User: The target is a bacterial plasmid stabilization protein.

Target sequence: MYKILIKKSAEKDIDGINEPYLSAIINDIESLKENPRNINVKKLVNKSNEYRLRVGDYRVLFFIEEEEKVIKISRVIHRKDAYK

Starting minibinder: MIEAFEQLIALLREEGAPKGAEEAEKVMEIVKRNGTASDETYEEMERKVRRYVWELLGKTEEEDANPGSEVPLFKSKVHGLLLAIKQAIQRANQ

Modelled complex:
């Protein structure tokens, strides 16, 4: 299983998200522990070790540190803000 | 609302913050008897729970604010459950 760490930037993003979206996001992040490359995950183009998890209208950006089996959540953003 | 309390209490005990679980349990019992708790009672519980979570993680509030800080998913789960309880109490007190 992978260990999940939440970076401060993602924690700030999470603080601004209300229910019911927040519960769905957290549950799907937790599922990454068993399978960080599931059907809702895409590897980001032109970036090494960066991935995006789709949760409804939200995108969870994360890195995988494969040697340590650590996933670091860097952002949790609405799809409308994803081009910034 | 009681379900969110039960989930929060179980999570806090499982992760090693039993004093936080005790604070949440006190407020859950008030809600069971009265149907709600005052906003002030909720706010006091929230502060104590967050303090015990910071203690468990070995962090001060200042260190938690550090831009380089990284925390386990457990902290985010506590935040979500507290928010759910807060929203339920706010609705009940309207």
């Amino acid at each position: 299983m992978y260990k999940i760490l939440i970076k401060k930037s993602a924690e700030k993003d999470i603080d601004g998200i209300n229910e019911p979206y927040l519960s769905a996001i957290i549950n799907d992040i937790e599922s990454l522990k068993e399978n960080p490359r599931n059907i809702n995950v895409k590897k980001l183009v032109n970036k090494s070790n960066e991935y995006r998890l789709r949760v409804g209208d939200y995108r969870v950006l994360f890195f995988i540190e494969e040697e340590e089996k650590v996933i670091k959540i860097s952002r949790v953003i609405h799809r409308k803000d994803a081009y910034k | 609302m009681i379900e969110a309390f039960e989930q929060l209490i179980a999570l806090l005990r499982e992760e090693g913050a039993p004093k936080g679980a005790e604070e949440a349990e006190k407020v859950m019992e008030i809600v069971k008897r009265n149907g709600t708790a005052s906003d002030e009672t909720y706010e006091e519980m929230e502060r104590k729970v967050r303090r015990y979570v910071w203690e468990l993680l070995g962090k001060t509030e200042e260190e938690d604010a550090n831009p380089g800080s990284e925390v386990p998913l457990f902290k985010s789960k506590v935040h979500g459950l507290l928010l759910a309880i807060k929203q339920a109490i706010q609705r009940a007190n309207q």

Model: All structures and outcomes here are predicted rather than measured, so real binding may differ.

User: What happens with binder Leu73 to Glu and Lys75 to Gln?

Model: Predicted affinity falls sharply, and the mutant cannot be placed reliably. Leu73 originally rests against target Ile4, Ile29 and Glu30, while Lys75 forms a salt bridge with target Glu11. Putting an acid in a largely greasy site and removing that bridge could both hurt.

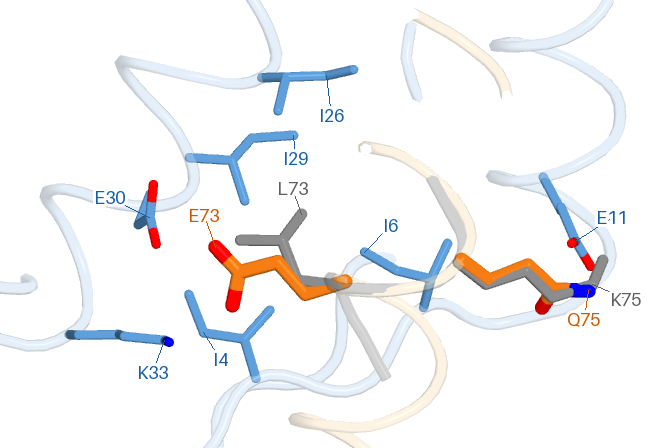
Leu73 to Glu and Lys75 to Gln are overlaid on the earlier pose, with old side chains gray, new ones orange and target residues, including Ile4, Glu11 and Glu30, blue. Each close-up shows one of several predicted models, with close polar atoms joined by dashes; only those that persist from model to model count as bonds in the text.

User: What about Asp64 to Glu, Leu73 to Trp and Gly80 to His?

Model: This ranks far worse than the start, with no dependable binding arrangement. Asp64 had paired with target Lys8, and Gly80 had grazed target Glu19 and Leu22. Bulky rings at 73 and 80 may crowd the interface.

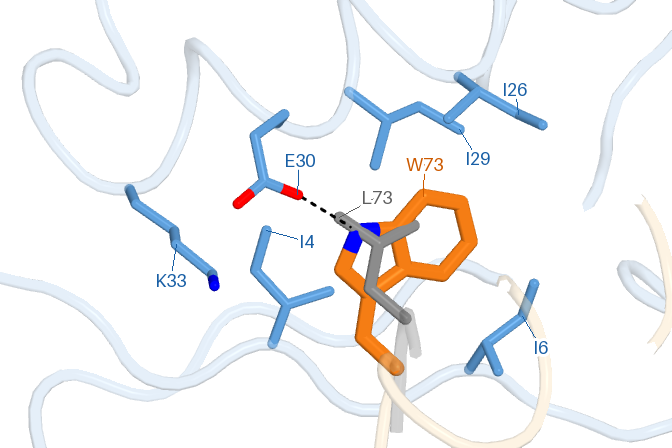
Leu73 to Trp is shown with target Ile4, Ile29 and Glu30.

User: And Asp64 to Glu, Leu73 to Ile and Leu83 to Ala?

Model: Predicted binding is greatly reduced. Glu64 and Ile73 keep their predecessors' contacts, while Ala83 loses only light contact with target residues 17 to 19 and Leu22. That hardly explains so large a drop.

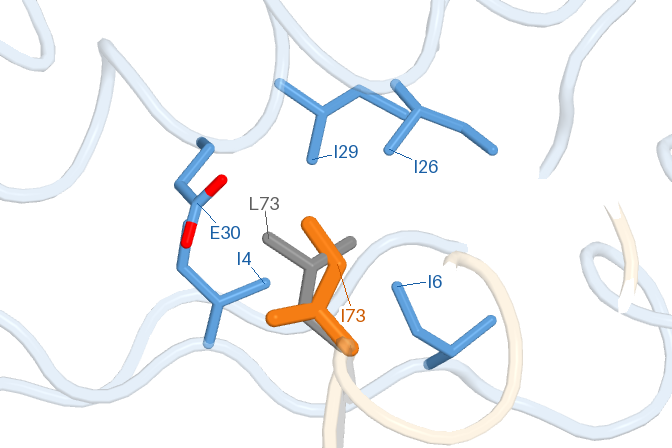
Leu73 to Ile appears beside target Ile4, Ile29 and Glu30.

User: How about Ala65 to Gly, Ser76 to Pro and Leu83 to Gln?

Model: The mutant ranks worse. Pro76 sits more firmly against target Ile6 and Ile14 than serine does, Gly65 still brushes target Lys8, and Gln83 has no lasting contact. Proline and glycine both tend to destabilize helices, which may outweigh the added packing.

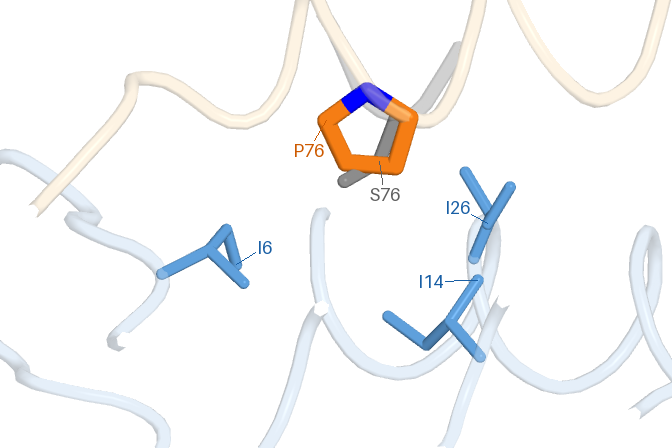
Ser76 to Pro is shown with target Ile6, Ile14 and Ile26.

User: What do Asn66 to Glu and Ser69 to Gln do?

Model: Predicted binding is essentially unchanged, so the start remains the current lead. Loop position 66 still skims target Lys8, and 69 hydrogen-bonds to that residue backbone to backbone, which needs no particular side chain.

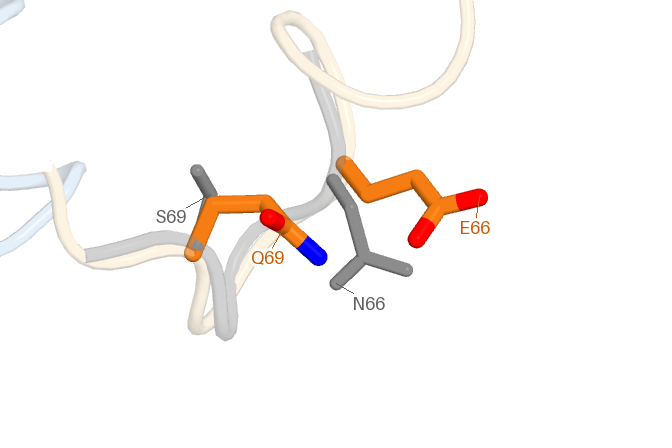
The close-up shows Asn66 to Glu and Ser69 to Gln.

User: What about Trp54 to Arg, Val71 to Ile and Ser76 to Phe?

Model: Predicted affinity rises sharply, and all three substitutions enter the current lead. Where serine made only glancing contact, Phe76 nestles against target Ile6, Glu11, Ile14, Ile26 and Ile29. Ile71 keeps the strand's backbone bond to target Ile6 and adds packing there and on target Glu11. Binder His79 also gains a hydrogen bond to that glutamate's backbone. Position 54 makes no steady target contact either way. Covering the isoleucine patch probably helps, though no substitution is isolated.

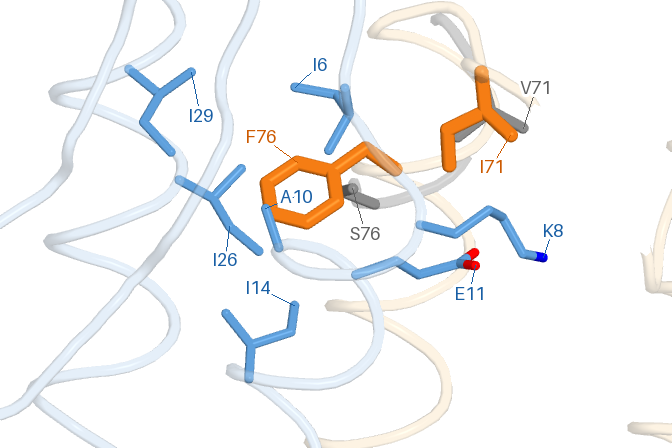
Ser76 to Phe and Val71 to Ile appear with target Ile6, Glu11, Ile14, Ile26 and Ile29.

User: From there, what about Ile71 to Val and Phe76 to Glu?

Model: This ranks far worse. Val71 stops packing against target Glu11. Glu76 loses target Ile26 and Ile29 and brings negative charge near target Glu11 and Asp15, a likely mismatch for a greasy patch edged with acids.

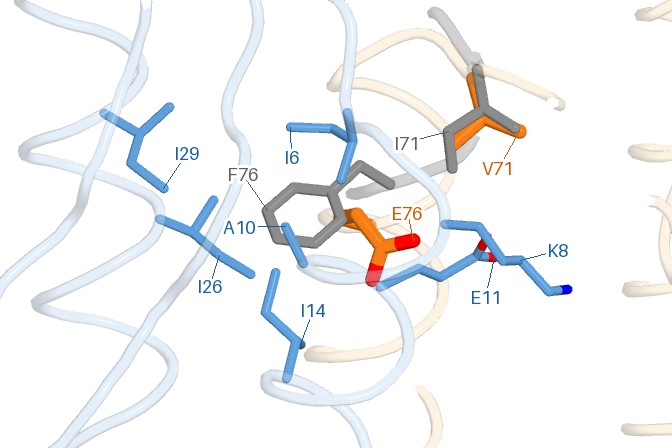
Phe76 to Glu and Ile71 to Val are shown with target Ile6, Glu11 and Ile14.

User: And Ile71 to Lys, Lys75 to Asp and Ala84 to Glu?

Model: Predicted affinity falls steeply. Lys71 gains a salt bridge to target Glu11, but Asp75 loses one, and Glu84 sets an acid against target Glu19 where alanine packed without charge. The added acids probably suit this acidic surface poorly.

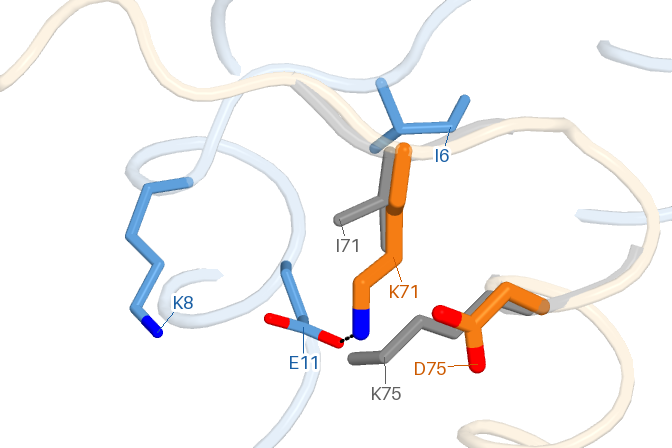
Ile71 to Lys and Lys75 to Asp appear near target Ile6, Lys8 and Glu11.

User: How do Leu73 to Met and Phe76 to Val fare?

Model: Predicted binding is much reduced. Val76 remains hydrophobic but no longer reaches target Glu11 or Ile29. Met73 touches more target isoleucines, yet loses the current lead's backbone bond to target Ile4. Either loss could matter.

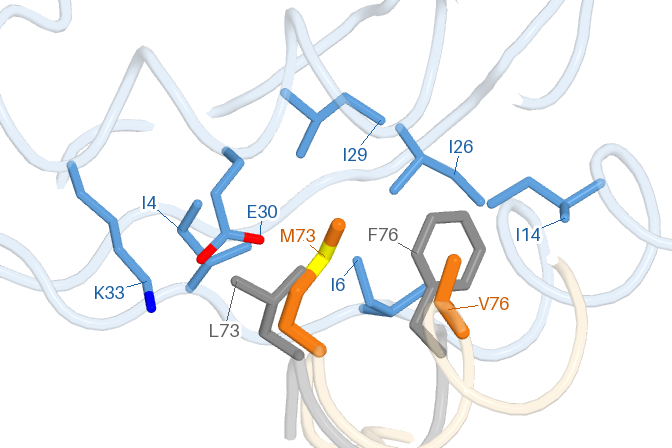
Phe76 to Val and Leu73 to Met are shown with target Ile4, Ile6, Ile14 and Ile29.

User: What about Ser69 to Ala, Leu73 to Met and Lys77 to Arg?

Model: The mutant ranks about the same, and the current lead stays. Ala69 keeps its backbone bond to target Lys8, and Arg77 preserves lysine's salt bridge to target Glu30. Met73 is tolerated despite again losing its backbone bond, suggesting that Val76 is the previous mutant's main problem.

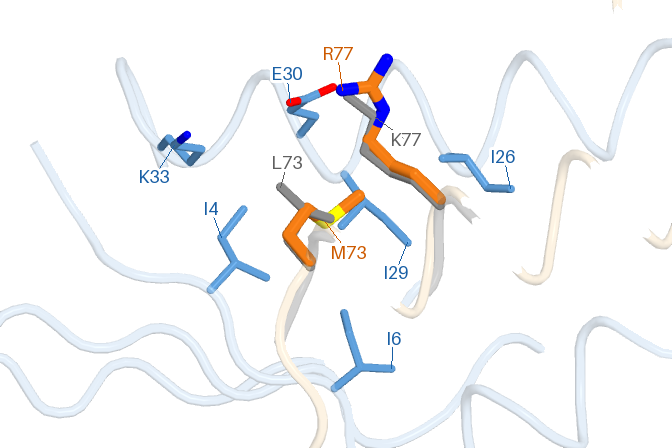
Leu73 to Met and Lys77 to Arg appear beside target Ile4, Ile29 and Glu30.

User: And Ser69 to Gln with Ala84 to Tyr?

Model: Predicted affinity falls. Gln69 retains the backbone bond and Tyr84 still lies against target Glu19, but binder Gln87 loses its hydrogen bond to that glutamate's backbone. Since an earlier mutant tolerates Gln69, tyrosine's bulk is the likelier cause.

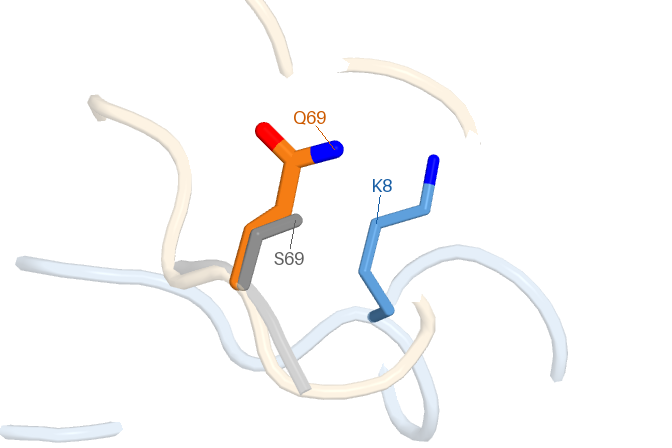
Ser69 to Gln is shown with target Lys8.

User: What comes of Asn66 to Gln and Leu83 to Met?

Model: This ranks worse. Position 66 still only brushes target Lys8. In the current lead, Leu83 presses against target Ile14 and Asp15, whereas Met83 merely grazes target Asp15 and Leu22, so looser packing may be responsible.

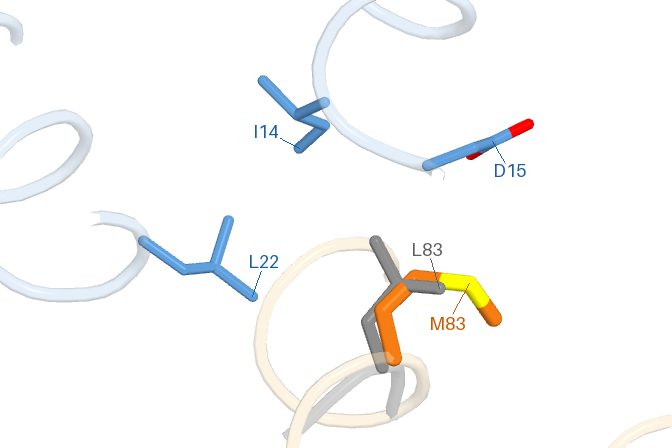
Leu83 to Met appears with target Ile14, Asp15 and Leu22.

User: How about Pro72 to Ile and Gln87 to Ile?

Model: Predicted binding is greatly reduced, and no reliable complex emerges. Gln87 had hydrogen-bonded to target Asn18 and the backbone of target Ile17 and Glu19, which an isoleucine side chain cannot do. Binder Pro72 only skims the target's strand, but its rigidity may also matter.

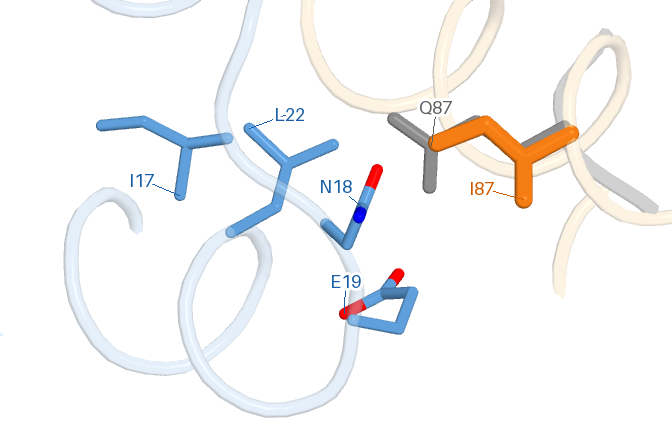
Gln87 to Ile is overlaid on the earlier pose near target Ile17, Asn18 and Glu19.

User: What do Ser69 to Thr and His79 to Arg do?

Model: Predicted affinity falls. Thr69 keeps the backbone bond, while Arg79 retains histidine's packing and trades a hydrogen bond to target Asp15 for salt bridges with target Glu11 and Asp15. These seemingly favorable contacts leave the decline unexplained.

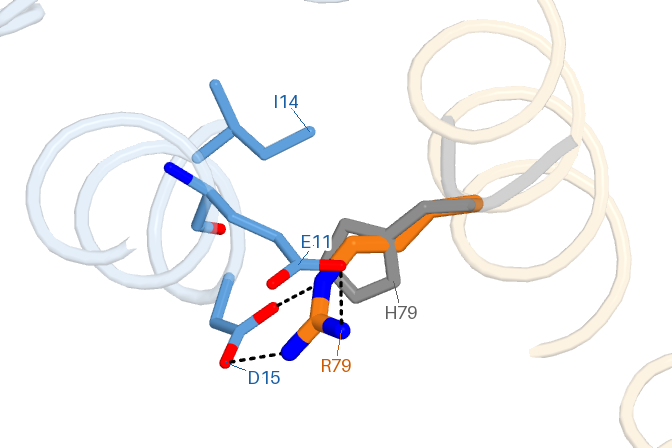
His79 to Arg is shown with target Glu11, Ile14 and Asp15.

User: And Pro67 to Arg, Phe76 to Lys and Gly80 to Ser?

Model: The mutant ranks far worse, and its placement is uncertain. Pro67 and Gly80 had only light contacts. Replacing the ring on the target's isoleucine patch with a charge is the likeliest cause, although the other substitutions may contribute.

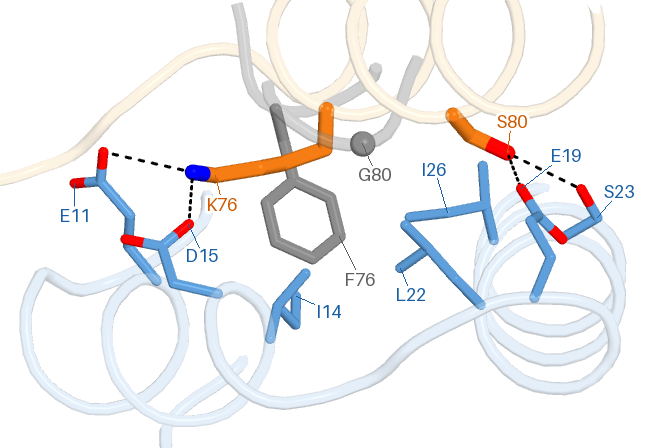
Phe76 to Lys and Gly80 to Ser appear with target Ile14, Leu22 and Ile26.

User: What about Lys59 to Ile and Asn66 to Arg?

Model: Predicted binding is improved, and both loop substitutions join the current lead. Position 59 has no lasting target contact before or after, 66 still just grazes target Lys8, and binder Gln87 loses its bond to target Glu19. The contacts do not account for the gain.

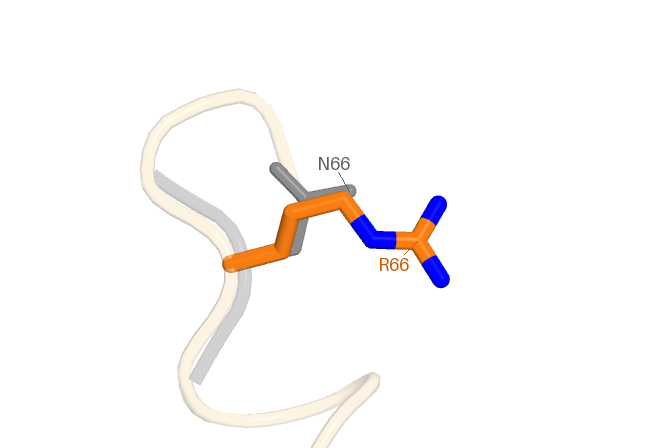
The close-up shows Asn66 to Arg.

User: How do Pro67 to Gln and Gln87 to Asn fare?

Model: They rank worse than the current lead. Position 67 stays marginal beside target Lys8. Asn87 still hydrogen-bonds to target Asn18 but loses packing there and the bond to target Ile17's backbone, plausibly because it is one carbon shorter.

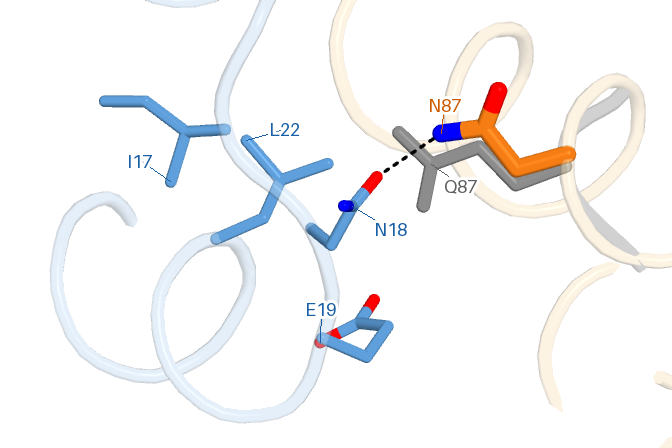
Gln87 to Asn is shown with target Ile17, Asn18 and Glu19.

User: And Asp64 to Thr, Arg66 to Met and Lys75 to Leu?

Model: Predicted binding is reduced. Thr64 gives up the salt bridge and hydrogen bond with target Lys8, and Leu75 loses the bridge to target Glu11. Met66, like arginine, makes little contact. The lost charge pairs are a reasonable explanation.

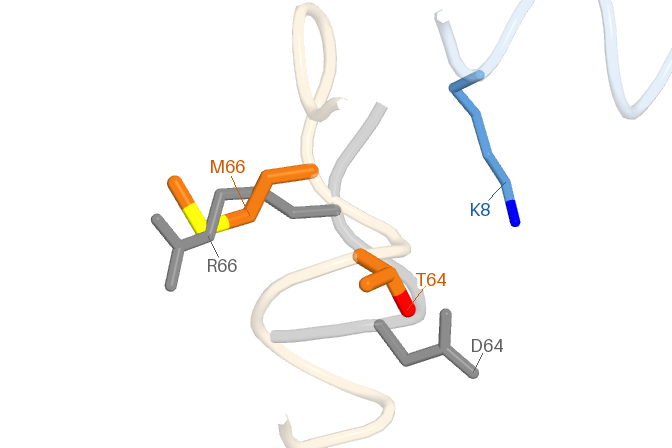
Asp64 to Thr and Arg66 to Met appear near target Lys8.

User: What about Lys77 to Met and Gln87 to Arg?

Model: Predicted affinity falls sharply. Met77 lies against target Ile26 and Glu30 but cannot keep the salt bridge. Arg87 adds a bond to target Asp15's backbone while losing packing against target Asn18. Binder Phe76 also loses its packing on target Ile26, so several losses may combine.

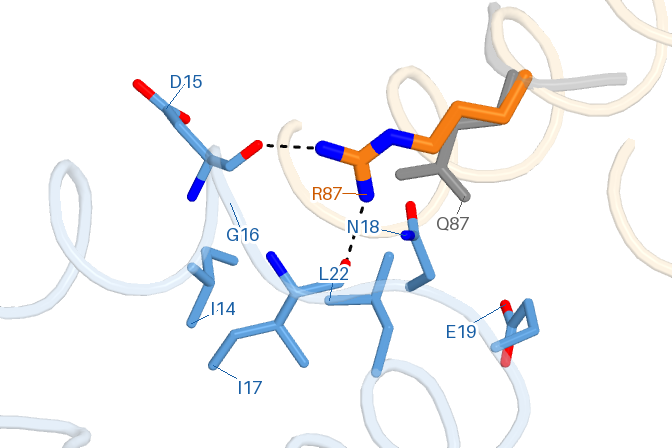
Gln87 to Arg is shown with target Asp15, Ile17 and Asn18.

User: Which design is best overall?

Model: The current lead, carrying Trp54 to Arg, Lys59 to Ile, Asn66 to Arg, Val71 to Ile and Ser76 to Phe. It ranks far better than the start, with a confidently predicted interface.

Final sequence: MIEAFEQLIALLREEGAPKGAEEAEKVMEIVKRNGTASDETYEEMERKVRRYVRELLGITEEEDARPGSEIPLFKFKVHGLLLAIKQAIQRANQ

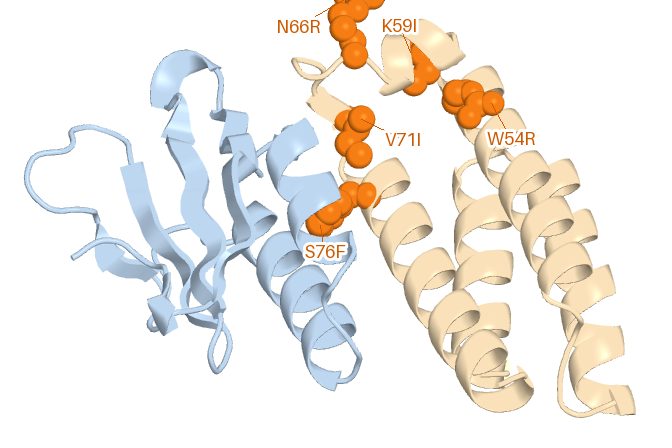
The final complex shows the target in pale blue and the binder in pale orange, with side chains that differ from the start as orange spheres.

User: What does this target want from a binder?

Model: The predictions favor a hydrophobic center, with a large nonpolar side chain like Phe76 covering the target's isoleucine patch. Beside it, binder Ile71 and Leu73 supply nonpolar packing and backbone bonds to target Ile6 and Ile4, while position 69 bonds through its backbone to target Lys8.

Around that center, they favor complementary charges: binder Asp64 with target Lys8, binder Glu70 with target Lys72, binder Lys75 with target Glu11, and lysine or arginine at 77 with target Glu30. Farther along the binder helix, they favor His79 and Leu83 against target Ile14 and Asp15, small residues at 80 and 84, and Gln87 reaching the target's loop at Ile17 and Asn18.

Because the substitutions come in groups, individual preferences are inferred. The predictions argue against small or charged residues at 76, acids facing the target's acids, broken salt bridges, and proline or glycine introduced into helices.